How can an antibody grip a surface where charged and oily side chains lie side by side? The site on this target, a bacterial lipoyl-binding domain-containing protein, mixes glutamates and aspartates, which are costly to take out of water, with leucines, valines and prolines, which favor burial.

Target sequence: MEKITVKIPQMGLTTEEVTLDEWLVSEGDSVSAGDVLANLQADKAIIELEAPIAGTVVELLVPADDEELLEIGAPVAILDC

Starting antibody Fv: VH: QVQLQESGPGLVKPSETLSLTCTVSGFPVKRMAWHWVRQAPGKGLEWLGVIDRKGRTTYNTPFTSRLTISVDTSKNQFSLKLSSVTAADTAVYYCARGLGFVIDHWGQGTLVTVSS VL: EIVLTQSPDFQSVTPKEKVTITCRASQSVGYKLHWYQQKPDQSPKLLIKHAKLLESGIPSRFSGSGSGTDFTLTINSLEAEDAATYYCQQNRSSPWTFGQGTKLEIK

Folding the sequences together gives this model.
């Protein structure tokens, strides 16, 4: 079993920070690659955070909070693959 | 590059209020959470509290009646007031930035001595 | 309140050796455990976040492992500049707490 850290992806040339507005999964859920884990907000756009690989959600590292800024590359969840 | 610098009196008399300011450079103070942590001489680190972007504060239990953390966005500063100090409050005081719910940058620290 | 207990309190070590420091939490913190380095007369510096993720700019000889209640910081091939006190810290619940520290000295 290998643990994979899900990180905020690069979302265009100028985006440096986002908020994580809503988790769409819970710890313990099984996911497939490409499943939407969370809704992110960058400026005025909603962007979907997708699972990079199939696995089980081990931990959500940060709460959903539309006021807390996260940088590109910030770790937000752990999957067990 | 974010930089944090504590300032304030290094000597405070017992029963008075310890007052410190953290000046933030390179980053707007209103966009992050800000922490205060202290370290008594020769001792470990003690988390005092945090103020979030909405101005909400959370304080460590022993300090809830004595501690105030506040932000001044016009000066890009945040501050600590600790009332009714005793010799037990002698410590190095650090201000720190919270990013993504992790403390990622620390100020240089300032020693405050509580003595008659 | 979650108490973090580090082991050992103090260790005298030789350069190039492997060093292991442990942190035990009184209740599970999941992966919400972080490691800081504090060199003499300096402020703390973040080394490892979320149990195992190396902070940018930190040398690869540092690594972290564990989850839940038992955590390990490892320094592979210790260097003289690694003489410092190391703290674990949890943010699973308020209040945020630090371990008591582990002081490393170089022989």
């Amino acid at each position: 079993m290998e643990k994979i850290t899900v990180k905020i992806p690069q979302m265009g040339l100028t985006t440096e920070e986002v908020t994580l507005d809503e988790w769409l999964v819970s710890e313990g859920d099984s996911v497939s690659a490409g499943d939407v884990l969370a809704n992110l907000q960058a400026d005025k756009a909603i962007i979907e955070l997708e699972a990079p690989i199939a696995g089980t959600v081990v931990e959500l590292l940060v709460p959903a909070d539309d006021e807390e800024l996260l940088e590109i590359g910030a770790p937000v969840a752990i999957l067990d693959c | 590059q974010v930089q944090l610098q504590e300032s304030g009196p290094g000597l405070v008399k017992p029963s008075e209020t310890l007052s410190l300011t953290c000046t933030v450079s390179g980053f707007p103070v209103k966009r992050m959470a800000w922490h205060w942590v202290r370290q008594a001489p020769g001792k470990g680190l003690e988390w005092l509290g945090v103020i979030d972007r909405k101005g909400r504060t959370t304080y460590n239990t022993p300090f809830t009646s004595r501690l105030t953390i506040s932000v001044d966005t016009s000066k890009n500063q945040f501050s600590l007031k600790l009332s009714s100090v005793t010799a037990a409050d002698t410590a190095v005081y650090y201000c720190a930035r919270g990013l993504g719910f992790v403390i990622d940058h620390w100020g240089q620290g300032t020693l405050v001595t509580v003595s008659s | 309140e979650i108490v973090l207990t580090q082991s050992p309190d103090f260790q005298s070590v030789t350069p190039k050796e492997k060093v292991t420091i442990t942190c035990r939490a009184s209740q599970s913190v999941g992966y919400k455990l972080h490691w800081y380095q504090q060199k003499p007369d300096q402020s703390p510096k973040l080394l490892i976040k979320h149990a195992k993720l190396l902070e940018s700019g930190i040398p690869s000889r540092f690594s972290g492992s564990g989850s839940g209640t038992d955590f390990t910081l490892t320094i592979n091939s210790l260097e003289a500049e690694d003489a410092a006190t190391y703290y674990c810290q949890q943010n699973r619940s308020s209040p945020w707490t630090f371990g008591q520290g582990t002081k490393l000295e170089i022989k």

Residues are numbered sequentially along each chain. All structures and binding changes here are computed from modelled interfaces, not measured. Each mutant is made from, and compared with, the best design so far, called the working design.

## Mutant 1

Problem: Heavy-chain Gly100, in CDR-H3, only grazes target Val62, Glu68, Leu69 and Leu70. Is Gly100 to Asn one to keep or cut?

Solution: Keep; predicted binding improves. Asn rests against target Leu70 and Ala74 and hydrogen-bonds to the Glu71 backbone, probably using space that glycine leaves empty.

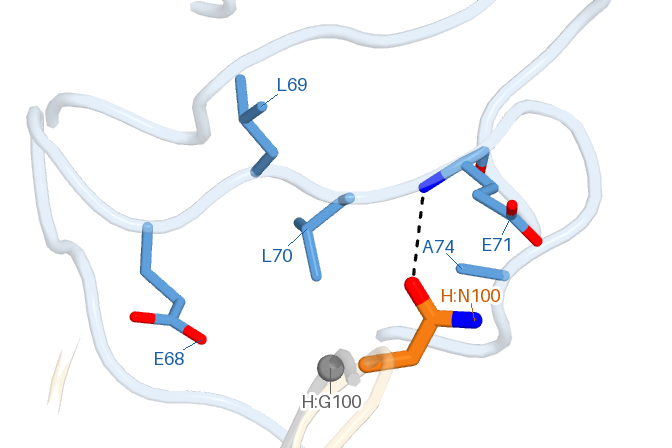
Heavy-chain Gly100 (gray) to Asn (orange), with target Leu70, Glu71 and Ala74 (blue). Each close-up shows one of several predicted models, with close polar atoms joined by dashes; the text follows the consensus of the predictions, so the two can differ.

## Mutant 2

Problem: Heavy-chain Phe101, in CDR-H3, lies against target Val62, Pro63, Glu68 and Leu70. What is the impact of Phe101 to Tyr?

Solution: Negligible, the model predicts, so Phe stays. Tyr touches the same residues, and its hydroxyl appears to add little in this setting.

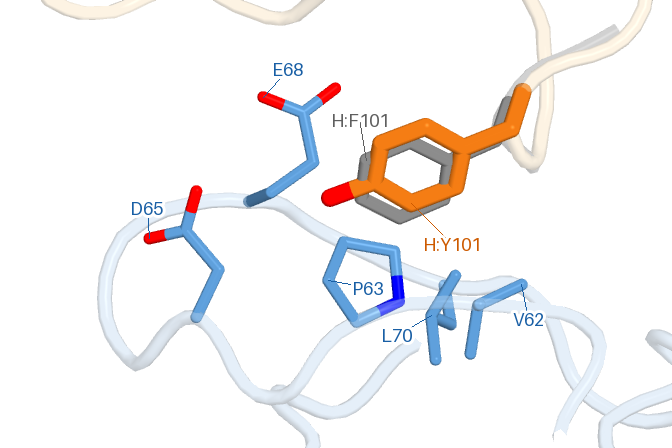
Heavy-chain Phe101 to Tyr, with target Val62, Pro63, Glu68 and Leu70.

## Mutant 3

Problem: Heavy-chain Arg53, in CDR-H2, touches target Leu69 and holds Glu67 by a salt bridge and a hydrogen bond to its backbone. Does Arg53 to Asn strengthen binding?

Solution: No, predicted binding is about the same, and Arg remains. Asn touches target Glu67 and Glu68, while heavy-chain Lys54 gains a salt bridge to target Asp66 that may offset the lost bonds.

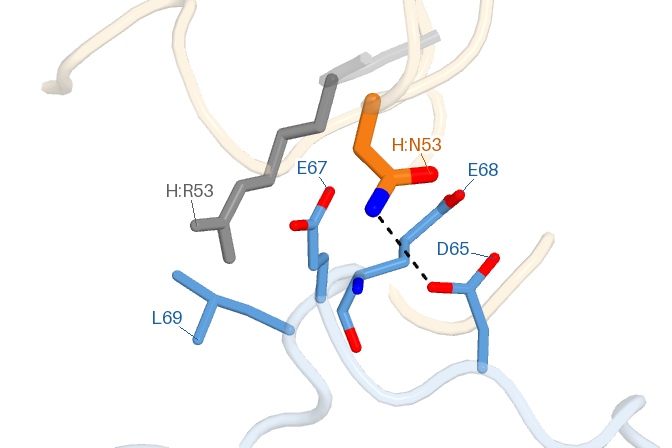
Heavy-chain Arg53 to Asn, with target Glu67, Glu68 and Leu69.

## Mutant 4

Problem: The heavy-chain Phe101 ring covers target Val62, Pro63, Glu68 and Leu70. Does Phe101 to Ile hurt binding?

Solution: Yes, predicted binding suffers, so Phe stays. The model cannot place this mutant reliably, but a branched side chain may cover the patch less well than a flat ring.

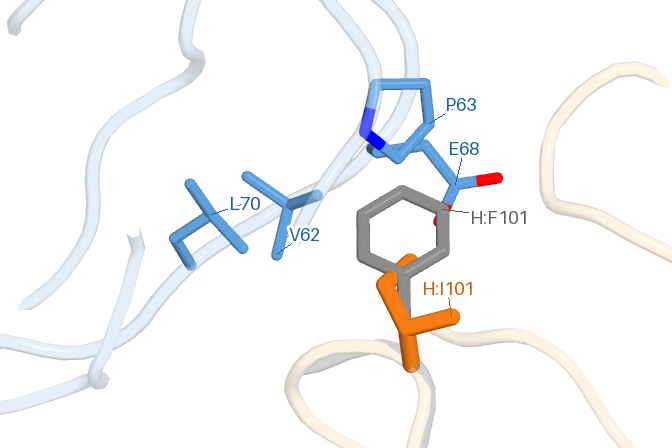
Heavy-chain Phe101 to Ile, with target Val62, Pro63, Glu68 and Leu70.

## Mutant 5

Problem: Heavy-chain Asn100 meets target Leu70 and Ala74 and hydrogen-bonds to the Glu71 backbone. Is Asn100 to His likely to strengthen binding?

Solution: No, it is predicted to weaken it, and Asn remains. The modelled complex is too uncertain to show contacts; perhaps the ring is too bulky here.

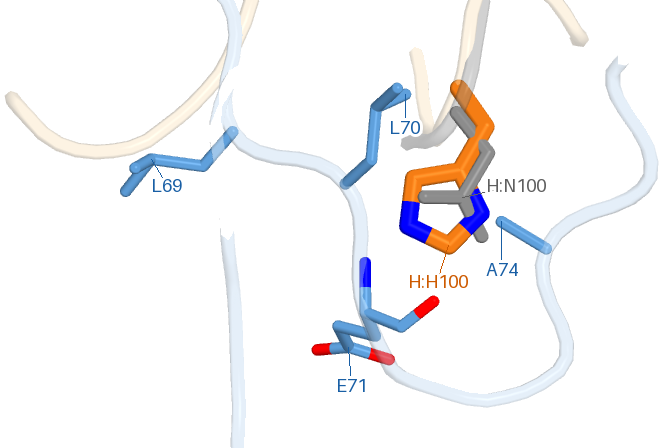
Heavy-chain Asn100 to His, with target Leu70, Glu71 and Ala74.

## Mutant 6

Problem: Heavy-chain Lys54, in CDR-H2, leans on target Glu67. Does Lys54 to Asn improve on the working design?

Solution: No, computed binding is on a par, so Lys stays. Asn also touches target Glu67, suggesting that this contact needs no positive charge.

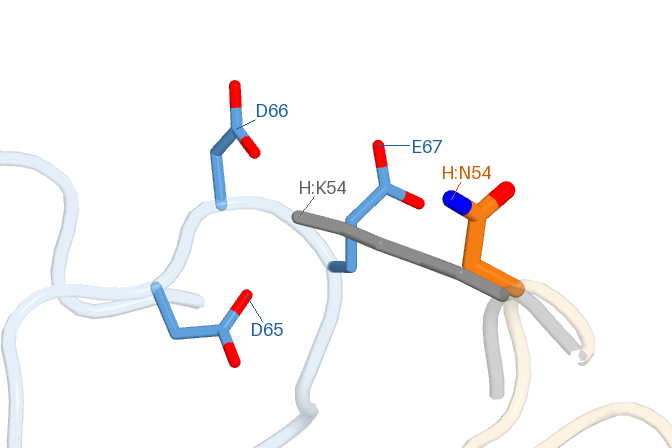
Heavy-chain Lys54 to Asn, with target Asp65, Asp66 and Glu67.

## Mutant 7

Problem: Heavy-chain Asp52, in CDR-H2, just brushes target Glu68. What is the call on Asp52 to Asn: keep, cut or indifferent?

Solution: Keep; predicted binding improves greatly. Asn hydrogen-bonds to target Glu67 and settles against Glu68, while heavy-chain Arg56 gains a salt bridge to target Glu67. The neutral amide probably relieves repulsion from this acidic loop and supplies a hydrogen-bond donor, with almost no change in size.

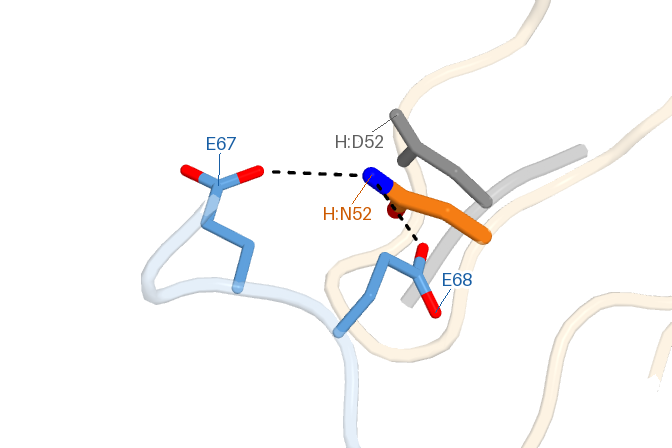
Heavy-chain Asp52 to Asn, with target Glu67 and Glu68.

## Mutant 8

Problem: Heavy-chain Leu99, in CDR-H3, contacts target Glu71. How does Leu99 to Phe affect binding?

Solution: Negatively, by prediction, so Leu stays. Phe still contacts target Glu71. Nearby hydrogen bonds appear, while heavy-chain Asn52 loses touch with target Glu68. These mixed changes do not explain the decline.

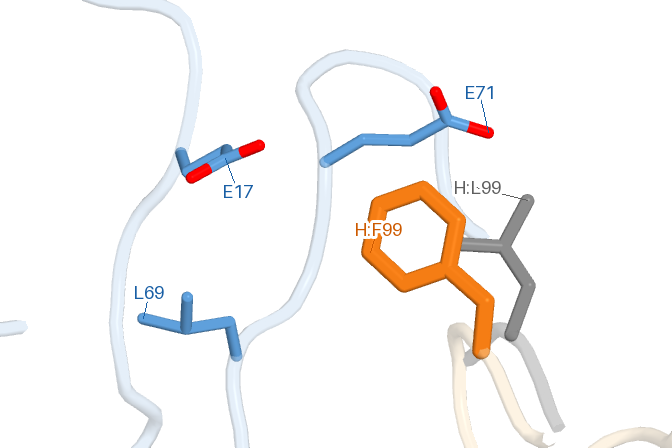
Heavy-chain Leu99 to Phe, with target Glu17, Leu69 and Glu71.

## Mutant 9

Problem: Light-chain Lys32, in CDR-L1, forms a salt bridge with target Glu59, hydrogen-bonds to the Leu60 backbone and touches Leu61. Does Lys32 to Arg strengthen binding?

Solution: No, modelled binding gets weaker, and Lys remains. Arg makes the same contacts, leaving the cause unclear; its broader tip may fit less comfortably.

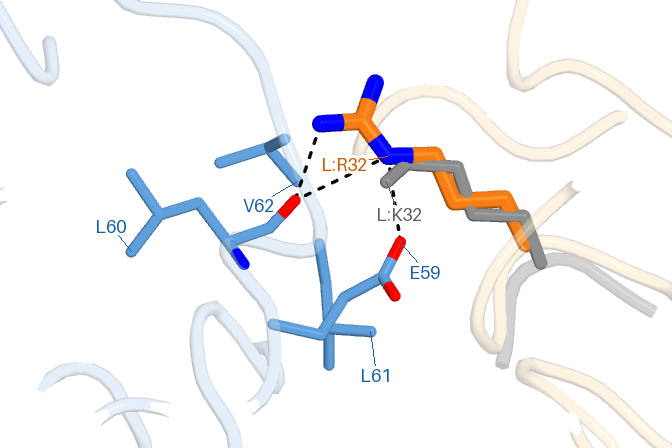
Light-chain Lys32 to Arg, with target Glu59, Leu60 and Leu61.

## Mutant 10

Problem: Heavy-chain Phe101 now touches target Asp65 as well as Val62, Pro63, Glu68 and Leu70. Does Phe101 to Lys hurt binding?

Solution: Yes, predicted binding suffers badly, so Phe stays. Lys forms a salt bridge with target Glu68 but loses Asp65 and Leu70. The charge pair apparently cannot replace the ring's broad nonpolar face.

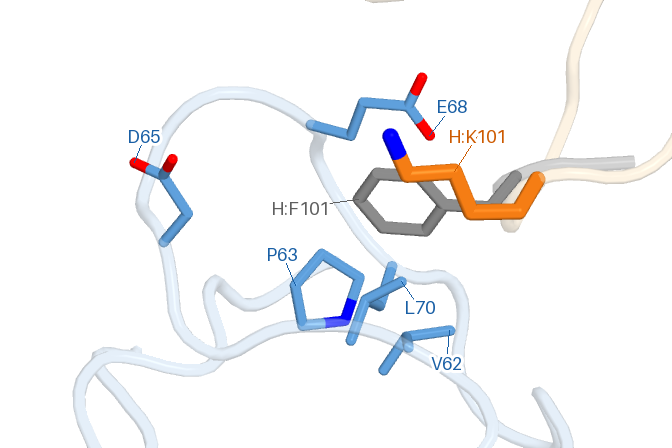
Heavy-chain Phe101 to Lys, with target Val62, Pro63, Glu68 and Leu70.

## Mutant 11

Problem: Heavy-chain Lys54 sits against target Glu67. Is Lys54 to Glu likely to strengthen binding?

Solution: No, it is expected to weaken it, and Lys remains. Glu keeps the contact, but heavy-chain Arg56 no longer rests on target Glu67. Since neutral Asn is tolerated, repulsion between acids is the likely cause.

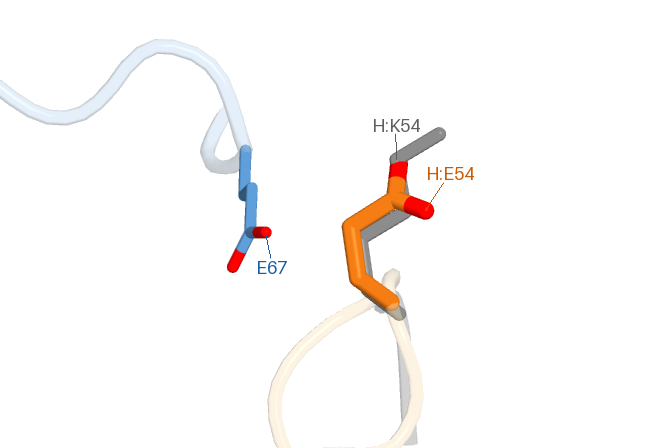
Heavy-chain Lys54 to Glu, with target Glu67.

## Mutant 12

Problem: Heavy-chain Arg53 now hydrogen-bonds with target Glu67 and Glu68 and touches Leu69. Does Arg53 to Glu improve on the working design?

Solution: No, predicted binding declines sharply, so Arg stays. No dependable arrangement of the complex emerges. Given the earlier tolerance of Asn, adding a negative charge beside the acidic loop probably matters more than losing a positive one.

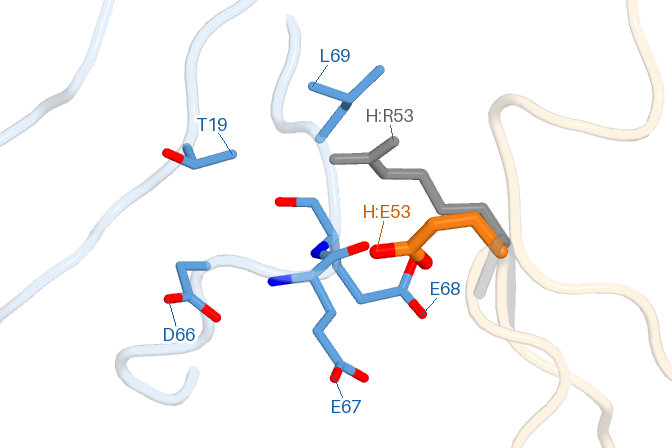
Heavy-chain Arg53 to Glu, overlaid on the working design's pose, with target Asp66, Glu67, Glu68 and Leu69.

## Mutant 13

Problem: Light-chain Tyr31, in CDR-L1, spans target Lys3, Val58, Glu59 and Ile78, and its backbone hydrogen-bonds to Glu59. Keep or cut Tyr31 to Asn?

Solution: Cut; predicted binding worsens greatly. Asn adds a hydrogen bond to target Glu59 and still reaches Ile78, but loses Lys3 and Val58. The ring's coverage of these strands seems worth much more than the extra bond.

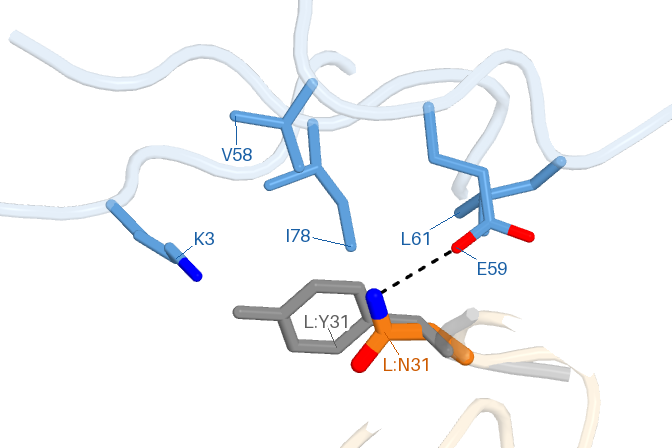
Light-chain Tyr31 to Asn, with target Lys3, Val58, Glu59 and Ile78.

## Mutant 14

Problem: Light-chain Leu53, in CDR-L2, rests on target Pro75. What is the impact of Leu53 to Phe?

Solution: Negative, the model predicts, so Leu stays. Phe touches target Thr5 as well as Pro75, while heavy-chain contacts with the acidic loop rearrange. The larger side chain may shift how the antibody sits.

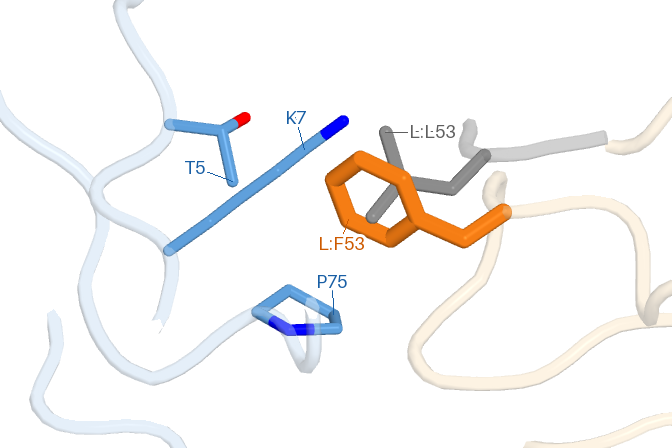
Light-chain Leu53 to Phe, with target Thr5, Lys7 and Pro75.

## Mutant 15

Problem: Light-chain Lys32 bonds to target Glu59 and the Leu60 backbone while lying along Leu61. Does Lys32 to Ile strengthen binding?

Solution: No, computed binding weakens, and Lys remains. Ile touches target Glu59 and Leu61 but makes neither polar bond. A new salt bridge from light-chain Arg92 to target Glu27 apparently cannot compensate. With Arg also disfavored, both the charge and shape of Lys seem to matter.

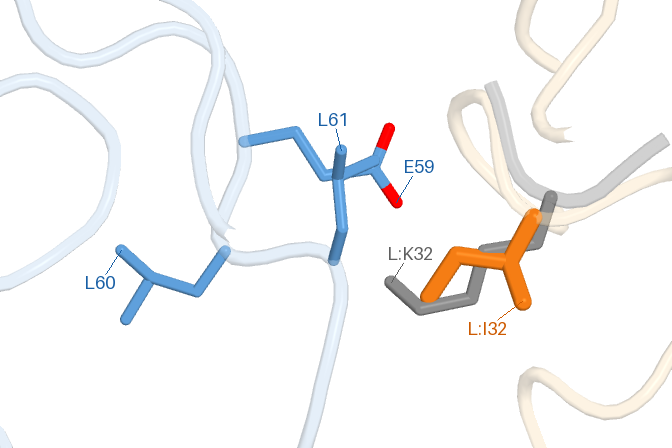
Light-chain Lys32 to Ile, with target Glu59, Leu60 and Leu61.

## Mutant 16

Problem: Heavy-chain Phe101 contacts target Val62, Pro63, Asp65, Glu68 and Leu70. Does Phe101 to Tyr hurt binding in the current working design?

Solution: No, it is predicted to help, and Tyr is kept. It preserves those contacts and adds hydrogen bonds with target Asp65 and Glu68. This mutant differs from mutant 2 only by heavy-chain Asn52, which may let the acidic loop settle where Tyr can bond to it.

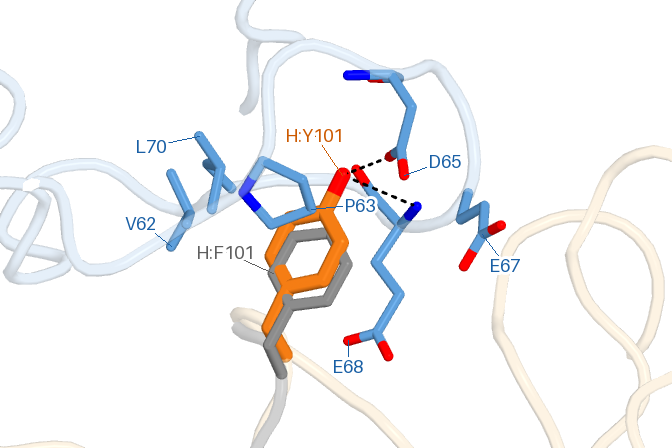
Heavy-chain Phe101 to Tyr, with target Val62, Pro63, Asp65 and Glu68.

## Mutant 17

Problem: Light-chain Gly30, in CDR-L1, has only glancing contact with target Glu59. Is Gly30 to Glu likely to strengthen binding?

Solution: No, predicted binding is far weaker, so Gly stays. Glu presses against target Glu59 and comes close to Glu27, and both probably repel it.

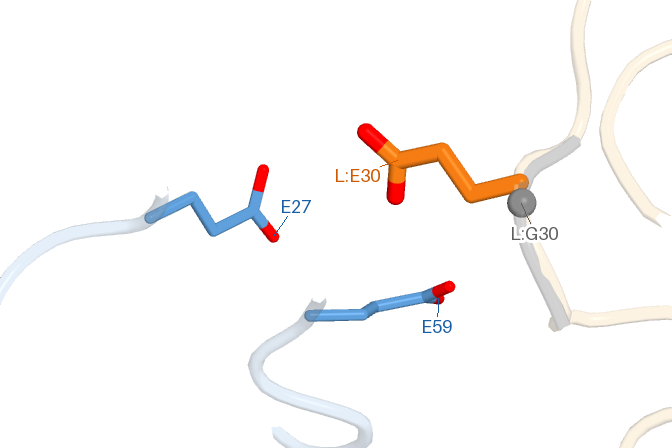
Light-chain Gly30 to Glu, with target Glu27 and Glu59.

## Mutant 18

Problem: Light-chain Asn91, in CDR-L3, makes no consistent contact with the target. Does Asn91 to Arg improve on the working design?

Solution: Yes, predicted binding improves, and Arg is kept. It forms a salt bridge with target Glu68, and light-chain Tyr31 picks up contact with target Lys3. Length and positive charge together probably let Arg engage an acid beyond the reach of Asn.

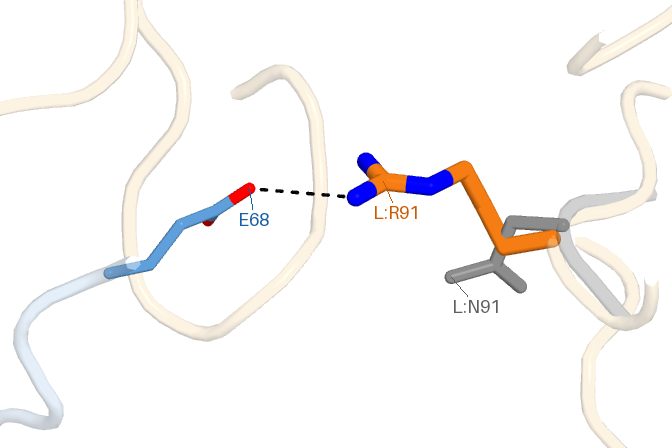
Light-chain Asn91 to Arg, with target Glu68.

## What the target wants

The best design overall carries heavy-chain Asp52 to Asn, Gly100 to Asn and Phe101 to Tyr, plus light-chain Asn91 to Arg. It is predicted to bind far better than the start, and its interface is modelled with confidence.

Final sequence: VH: QVQLQESGPGLVKPSETLSLTCTVSGFPVKRMAWHWVRQAPGKGLEWLGVINRKGRTTYNTPFTSRLTISVDTSKNQFSLKLSSVTAADTAVYYCARGLNYVIDHWGQGTLVTVSS VL: EIVLTQSPDFQSVTPKEKVTITCRASQSVGYKLHWYQQKPDQSPKLLIKHAKLLESGIPSRFSGSGSGTDFTLTINSLEAEDAATYYCQQRRSSPWTFGQGTKLEIK

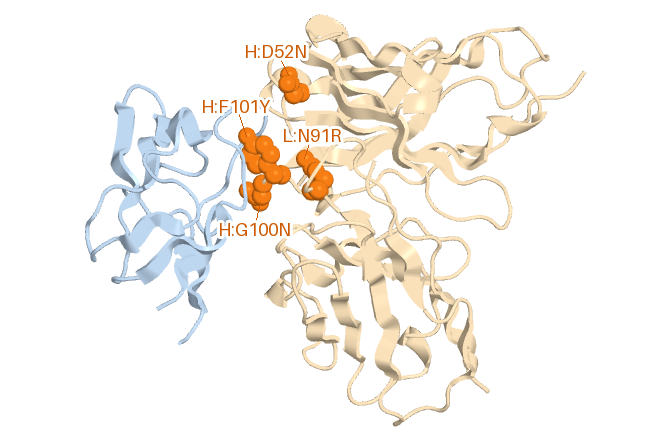
The final complex, with the target pale blue, the antibody pale orange and the side chains that differ from the start as orange spheres.

Around the target's acidic loop, Asp65 to Glu68, the predictions favor hydrogen-bond donors and well-placed positive charges: heavy-chain Asn52 and Arg56 at target Glu67, and light-chain Arg91 at target Glu68. Heavy-chain positions 53 and 54 each tolerate neutral Asn in place of a basic residue.

They also favor aromatic rings at heavy-chain 101, over target Val62, Pro63 and Leu70, and at light-chain 31, over the target's strands. Tyr is preferred at heavy-chain 101 once Asn52 is present. Heavy-chain 100 does best with a compact amide that bonds to the target backbone, and light-chain 32 with a Lys that engages both target Glu59 and the Leu60 backbone.

The predictions argue against acids at heavy-chain 52, 53 and 54 or light-chain 30, and against trading either ring for a salt bridge or hydrogen bond. They also disfavor the bulkier replacements tried for heavy-chain Leu99 and Asn100 and for light-chain Lys32 and Leu53.